# A nanobody interface with a Nif11 domain-containing protein

The target is a Nif11 domain-containing protein from Katanobacteria.

Target sequence: MSDQNVQKLVTYITENSQYSLNQLESASLKAGYTAEEFNVAIEKIDKPSTESSALQNSDHETDTGLSKE

Starting nanobody, numbered sequentially rather than by an antibody scheme: QVQLQESGGGLVQAGGSLRLSCAASGSTDRIIRMGWYRQAPGKQRELVAVIRYASTEYADSVKGRFTISRDNAKNTVYLQMDSLRPEDTAVYYCNARVVYGTVLHYWGQGTQVTVSS

In silico complex, binder last:
Amino acid sequence: MSDQNVQKLVTYITENSQYSLNQLESASLKAGYTAEEFNVAIEKIDKPSTESSALQNSDHETDTGLSKE
Amino acid sequence: QVQLQESGGGLVQAGGSLRLSCAASGSTDRIIRMGWYRQAPGKQRELVAVIRYASTEYADSVKGRFTISRDNAKNTVYLQMDSLRPEDTAVYYCNARVVYGTVLHYWGQGTQVTVSS
């Protein structure tokens, strides 16, 4: 499972609120994402990296290495 | 706008079972999580169980006794409560989280569960 793929799906879901989650899942599967990646993206939207309140600080996971594409 | 209607609460003896239902209506196609919370007299509201797209979580105090499930066709979430104890007595509230760019929260009005010894 690719963290980069999951993050792309998080953005896809949050930026396309005109569509249902079922529609976005179907489209993501056709684009080659897995159902597991979509499910993890949903979990990240519900539980962002800051949810572990004691440990999640101002450290943005700014991943400058994601530019592979 | 999401509306939540709880049902299934009532009086039950210790060791008994109840099944709560929470029907969601309105703009339900962006719900990412539904869950149950409870509030006992004199206590803060606490998480009981949540169901997301592919996962569930339970409070430690209810693991093995409560089961959350969902009927997507009805936009309804259930809480099967088995082996009930007097300490489970509380008002049970349904909650939904919805994503529209940001996460929004909706609550039901609650259903009373009373477990007698």

All structures and binding outcomes here are computed predictions, not laboratory measurements.

## Polar contacts across the CDRs

The first mutant is R30Y/S55T. In the starting baseline, binder R30 in CDR1 hydrogen-bonds to the backbone of target I13, N16 and Y19, while S55 in CDR2 hydrogen-bonds to target E43. Predicted classification: strongly affinity-reducing.

No reliable bound arrangement emerges. Tyrosine probably cannot reproduce the hydrogen bonds of arginine's guanidinium group, although this pair alone cannot assign blame.

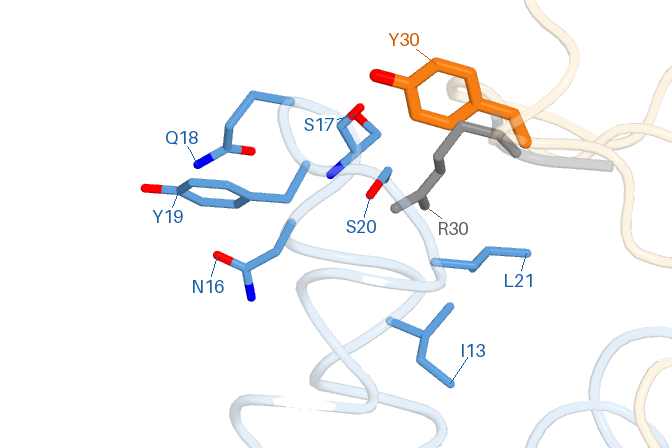
R30Y overlaid on the baseline pose near target I13, N16 and Y19, with the old side chain gray, the new one orange and target residues blue. Each close-up shows one of several predicted models, with close polar atoms joined by dashes; the text counts only contacts that most of the models share.

Next comes R97Y/V99M in CDR3. Binder R97 forms a salt bridge with target D46 and hydrogen-bonds to its backbone, while V99 rests against target I45. The variant behaves in the model as a severely compromised binder.

Its placement is uncertain. Losing the charge opposite D46, fitting a longer side chain beside I45, or both could be responsible.

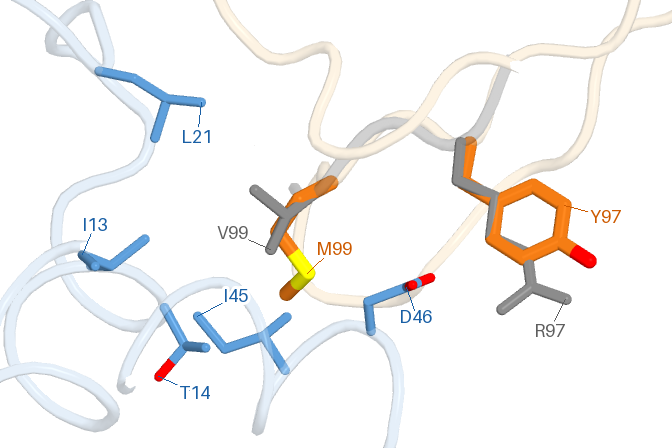
R97Y/V99M overlaid on the baseline pose near target I13, L21, I45 and D46.

S55T alone adds a methyl group to the binder serine that hydrogen-bonds to target E43. When modeled, it appears to leave binding about the same, and the baseline stays.

The pose shifts and T55 only grazes E43. That hydrogen bond therefore seems dispensable, which points to R30Y as the main problem in the first mutant.

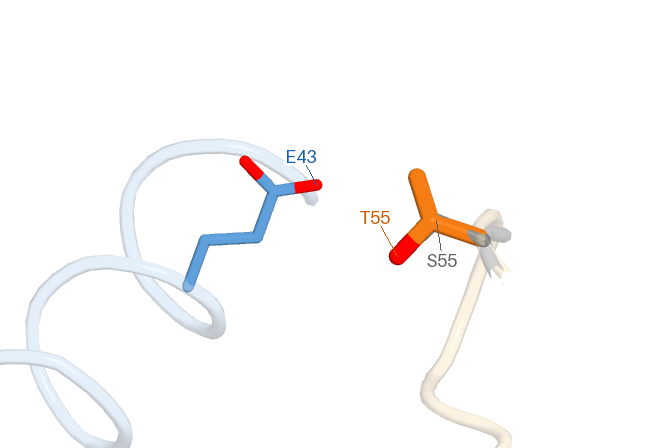
S55T beside target E43, with the old binder overlaid on the new pose.

## CDR1 and CDR2 against the target helices

I32Y/Y53S changes two packing residues. Binder I32 lies against target I42, I45 and D46, and Y53 against target L21 and F38. The prediction flags a possible no-op for affinity, and the pair is not kept.

In a shifted pose, Y32 hydrogen-bonds to target D46 and S53 to target N39, but the aromatic packing at position 53 is gone. A gain at one site may be canceling a loss at the other.

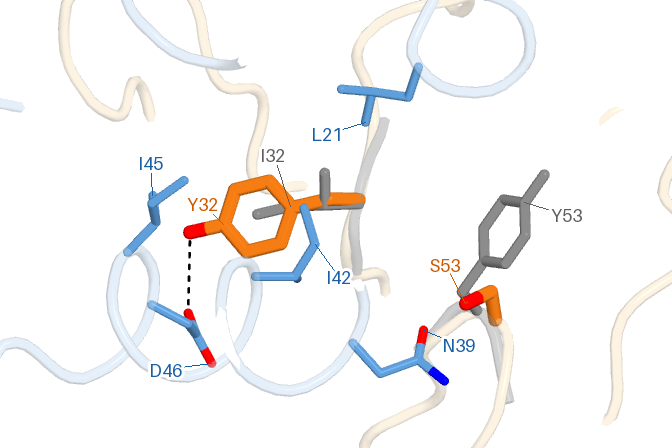
I32Y/Y53S near target L21, N39, I42, I45 and D46.

A54H puts a polar ring in place of the small binder alanine that touches target N39. Predicted classification: affinity-neutral, leaving the baseline unchanged.

H54 still meets N39 and adds a backbone hydrogen bond to it, while binder V103 reaches target I45 as the pose adjusts. There seems to be room for a larger residue here, though the added contacts bring no clear benefit.

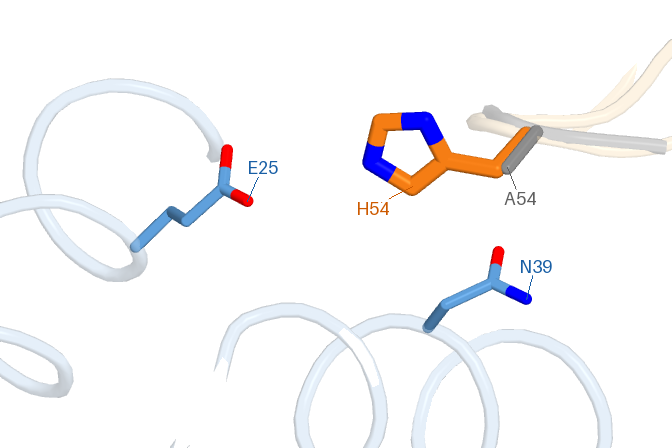
A54H beside target E25 and N39.

I32W places the largest aromatic side chain where binder I32 meets target I42, I45 and D46. This variant is predicted to behave as a much poorer binder.

The model finds no dependable pose. The rigid, fused rings of tryptophan may be too broad to sit well against this end of the helix.

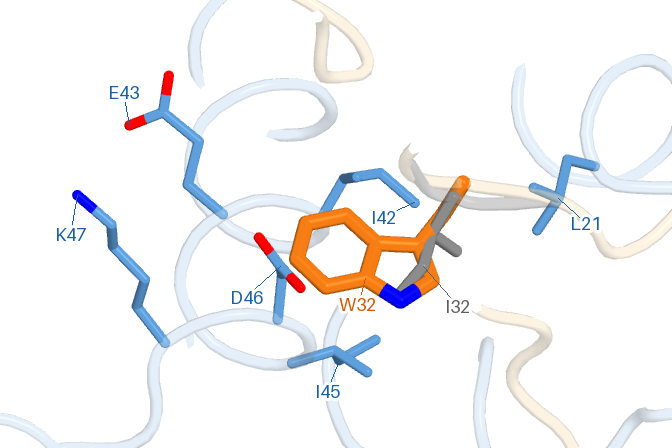
I32W overlaid on the baseline pose near target I42, I45 and D46.

I32Y, now on its own, replaces the same isoleucine against target I42, I45 and D46. The modeled swap appears to enhance binding, and it joins the baseline.

Y32 keeps those neighbors and adds a hydrogen bond to D46. The pose shifts so that binder V99 also meets target I13 and L21, while binder R33 loses its packing against D46. Tyrosine plausibly suits this mixed surface by offering a ring to the isoleucines and a hydroxyl to the aspartate. In hindsight, Y53S probably masked this benefit.

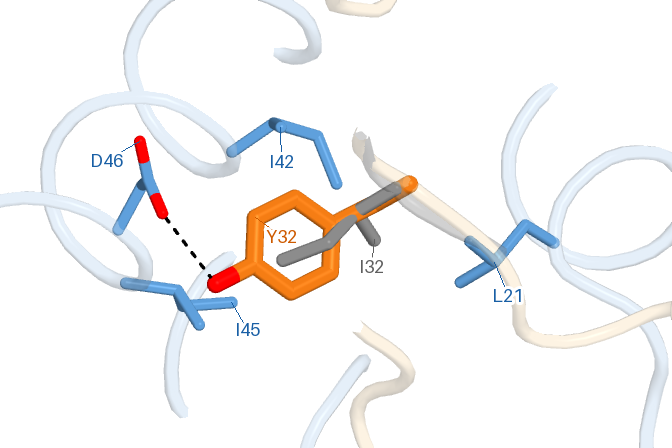
I32Y among target L21, I42, I45 and D46.

A54L enlarges the binder alanine beside target N39 into a branched hydrocarbon. The prediction flags a possible large affinity loss.

The complex is too uncertain to show new contacts. Because histidine is tolerated here, albeit on the earlier baseline, size alone is an unlikely explanation. Leucine's shape or lack of polar groups may fit poorly beside the asparagine.

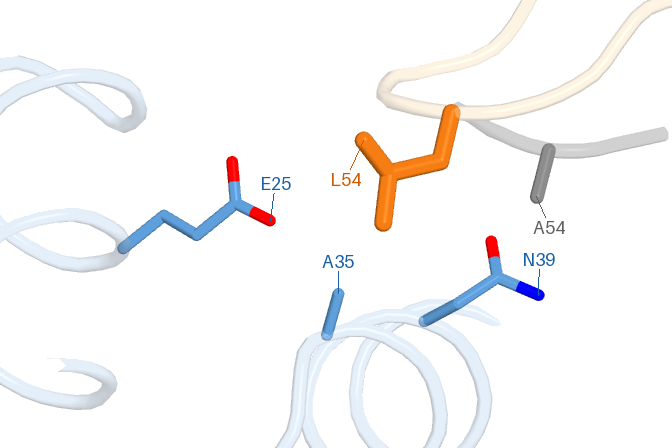
A54L near target E25, A35 and N39.

## CDR3 and the loop-facing side of CDR1

In V99T/Y106F, binder V99 starts out nestled among target I13, L21 and I45, whereas Y106 has no consistent target contact. Predicted classification: strongly affinity-reducing.

No trustworthy pose results. Threonine is close to valine in shape but brings a hydroxyl into a hydrophobic patch, making it the likelier cause. An indirect effect of Y106F cannot be excluded.

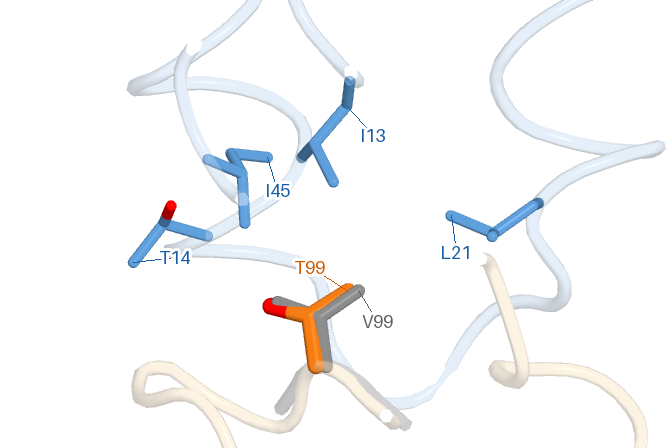
V99T near target I13, T14, L21 and I45.

R30I removes the binder arginine that hydrogen-bonds to the backbone of target I13, N16 and Y19 and lies along S17 and L21. The variant behaves computationally as a badly compromised binder.

The model cannot place it with confidence. Arginine likely caps the carbonyl oxygens exposed where the target helix turns into a loop. Isoleucine has neither the reach nor the side-chain donors for that job.

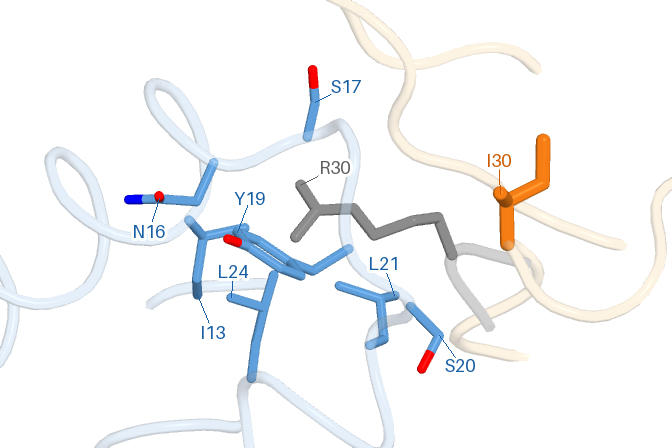
R30I near target I13, N16, S17, Y19 and L21.

T102I changes a binder CDR3 threonine that makes no lasting contact with the target. As modeled, it appears to impair binding, and it is dropped.

I102 makes no lasting contact either, but the pose shifts and binder R52 stops packing against target D46. The contacts do not explain why, though an effect on loop shape is possible.

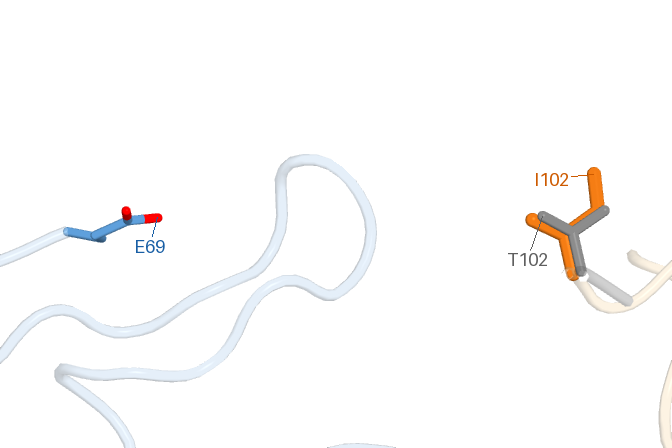
T102I shown with target E69.

V99A trims the binder valine that sits among target I13, L21 and I45. The computed flag is a possible large loss of affinity.

No convincing bound arrangement remains. Alanine is nonpolar but probably too short to fill the space. Together with the paired mutants containing methionine and threonine, this suggests that both size and hydrophobicity matter at position 99.

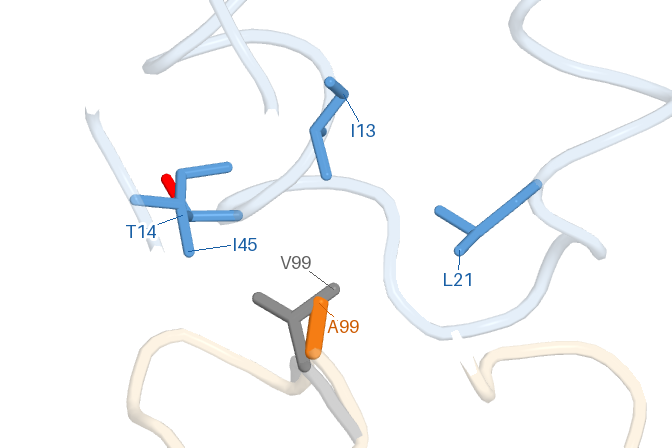
V99A overlaid on the baseline pose near target I13, T14, L21 and I45.

## The helical face and its margins

Y53W enlarges a binder CDR2 ring that, in the current baseline, hydrogen-bonds to target N22 and leans on target E25 and F38. Predicted classification: affinity-enhancing. The swap is carried forward alongside I32Y.

In the adjusted pose, W53 touches N22, E25 and F38, extends to target L21 and I42, and hydrogen-bonds to E25. Binder A54 also gains a backbone hydrogen bond to target N39. The indole likely helps by spanning the hydrophobic surface between two helices while offering its NH to the glutamate.

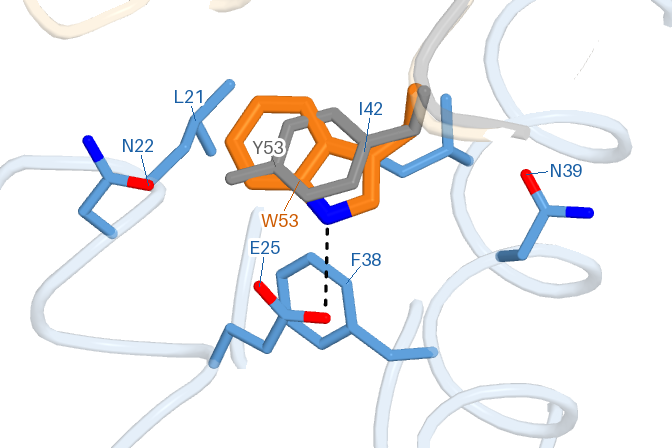
Y53W among target L21, N22, E25, F38 and I42.

V98A/H105D alters two binder CDR3 residues, neither in steady contact with the target. The variant is predicted to behave as an improved binder, and both swaps enter the baseline.

The new residues also lack persistent target contacts. The pose shifts, and the backbone hydrogen bond between binder A54 and target N39 disappears. These contacts do not account for the gain, and neither swap can be credited alone.

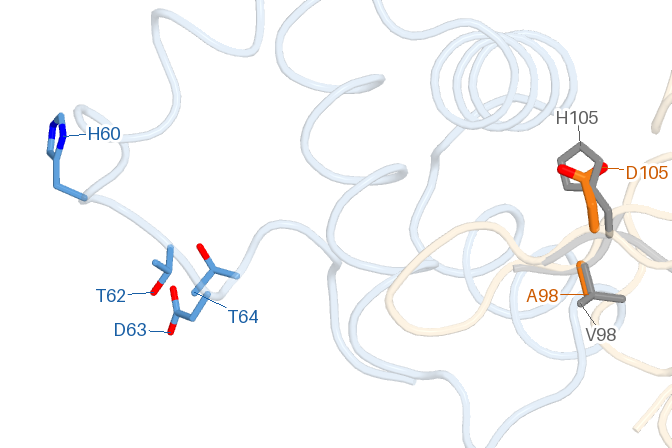
V98A/H105D shown with target H60, T62, D63 and T64.

R30V/Y100H changes two residues facing the same target loop. Binder R30 bonds to the backbone of target I13, N16 and Y19, and Y100 rests on target S17. The modeled pair appears to impair binding severely.

Its position on the target is unresolved. Valine, like isoleucine, cannot supply arginine's hydrogen bonds, which may be explanation enough. The contribution of Y100H is unknown.

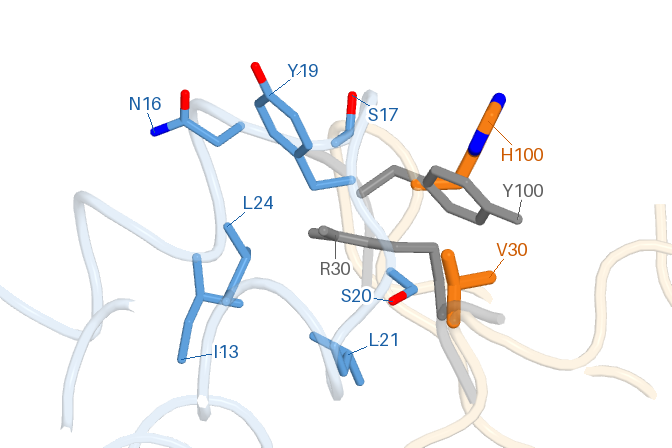
R30V/Y100H overlaid on the baseline pose near target I13, N16, S17 and Y19.

R52K/A54Q returns to CDR2. Binder R52 forms salt bridges with target E43 and D46 but sits near the like charge of target K47, while A54 touches target N39. The prediction flags a possible affinity gain, and the pair joins the baseline.

K52 only brushes E43, and binder E57 loses its salt bridge to K47. Q54 hydrogen-bonds to the backbone of target A35 and makes a backbone hydrogen bond with N39. Elsewhere, binder W53 reaches N39 and Y100 gains a backbone hydrogen bond to target S17. Glutamine's polar amide, reduced repulsion near K47, or both may outweigh the lost salt bridges.

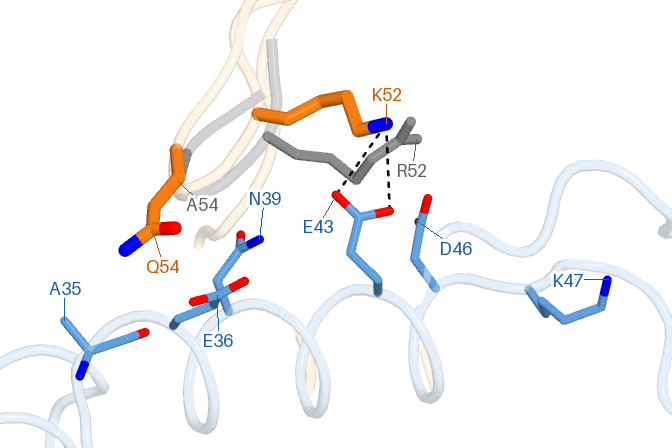
R52K/A54Q near target A35, N39, E43, D46 and K47.

Y32W replaces the binder tyrosine that lies against target I42 and D46 and hydrogen-bonds to D46. Predicted classification: strongly affinity-reducing, so Y32 stays.

W32 touches target I42, E43 and D46 but makes no hydrogen bond. The bonds from binder Q54 to target A35 and from binder Y100 to target S17 also vanish. As with I32W, the larger ring probably fits poorly, and here it seems to disturb distant contacts too.

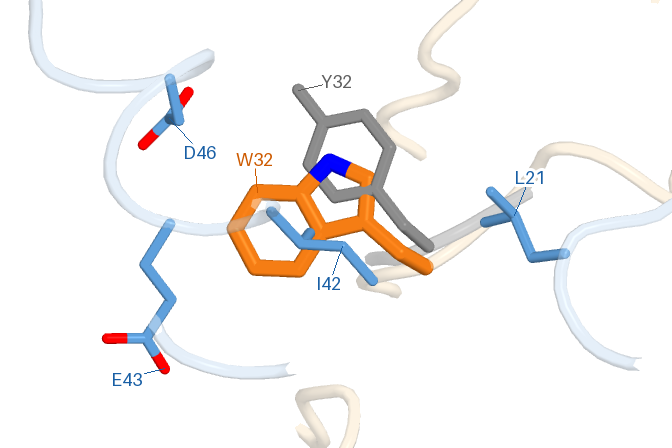
Y32W among target L21, I42, E43 and D46.

## The assembled interface

The best design overall is I32Y/R52K/Y53W/A54Q/V98A/H105D. It is predicted to bind far better than the starting nanobody, and its interface is modeled with confidence.

Final sequence: QVQLQESGGGLVQAGGSLRLSCAASGSTDRIYRMGWYRQAPGKQRELVAVIKWQSTEYADSVKGRFTISRDNAKNTVYLQMDSLRPEDTAVYYCNARAVYGTVLDYWGQGTQVTVSS

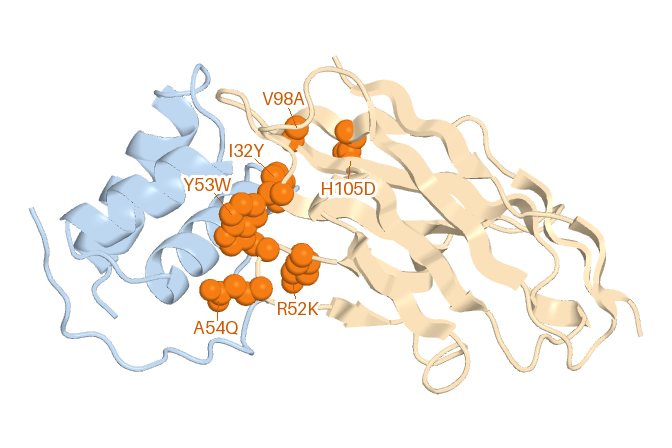
The final complex, with the target pale blue, the binder pale orange and side chains that differ from the start as orange spheres.

The predictions favor a binder that keeps arginine at position 30, donating hydrogen bonds to the backbone of target I13, N16 and Y19, and a compact, hydrophobic valine at 99, against target I13, L21 and I45. Around target D46, they favor a hydrogen-bonding tyrosine at binder position 32, accompanied by salt bridges from R33 and R97, although neither arginine is tested alone.

In CDR2, the preferred design has a broad tryptophan at 53, reaching target L21, E25, F38 and I42, and a polar glutamine at 54, introduced together with lysine at 52. Contacts with target E43 and K47 appear more expendable. The binder pair A98 and D105 is also favored, for reasons the contacts leave open.

The predictions argue against hydrophobic or aromatic replacements for binder R30, tryptophan at 32, leucine at 54, alanine at 99 and isoleucine at 102. Paired mutants also cast doubt on tyrosine at 97 and on threonine or methionine at 99. Added bulk is favored only where it suits the local surface: the same tryptophan that improves predicted binding at 53 sharply reduces it at 32.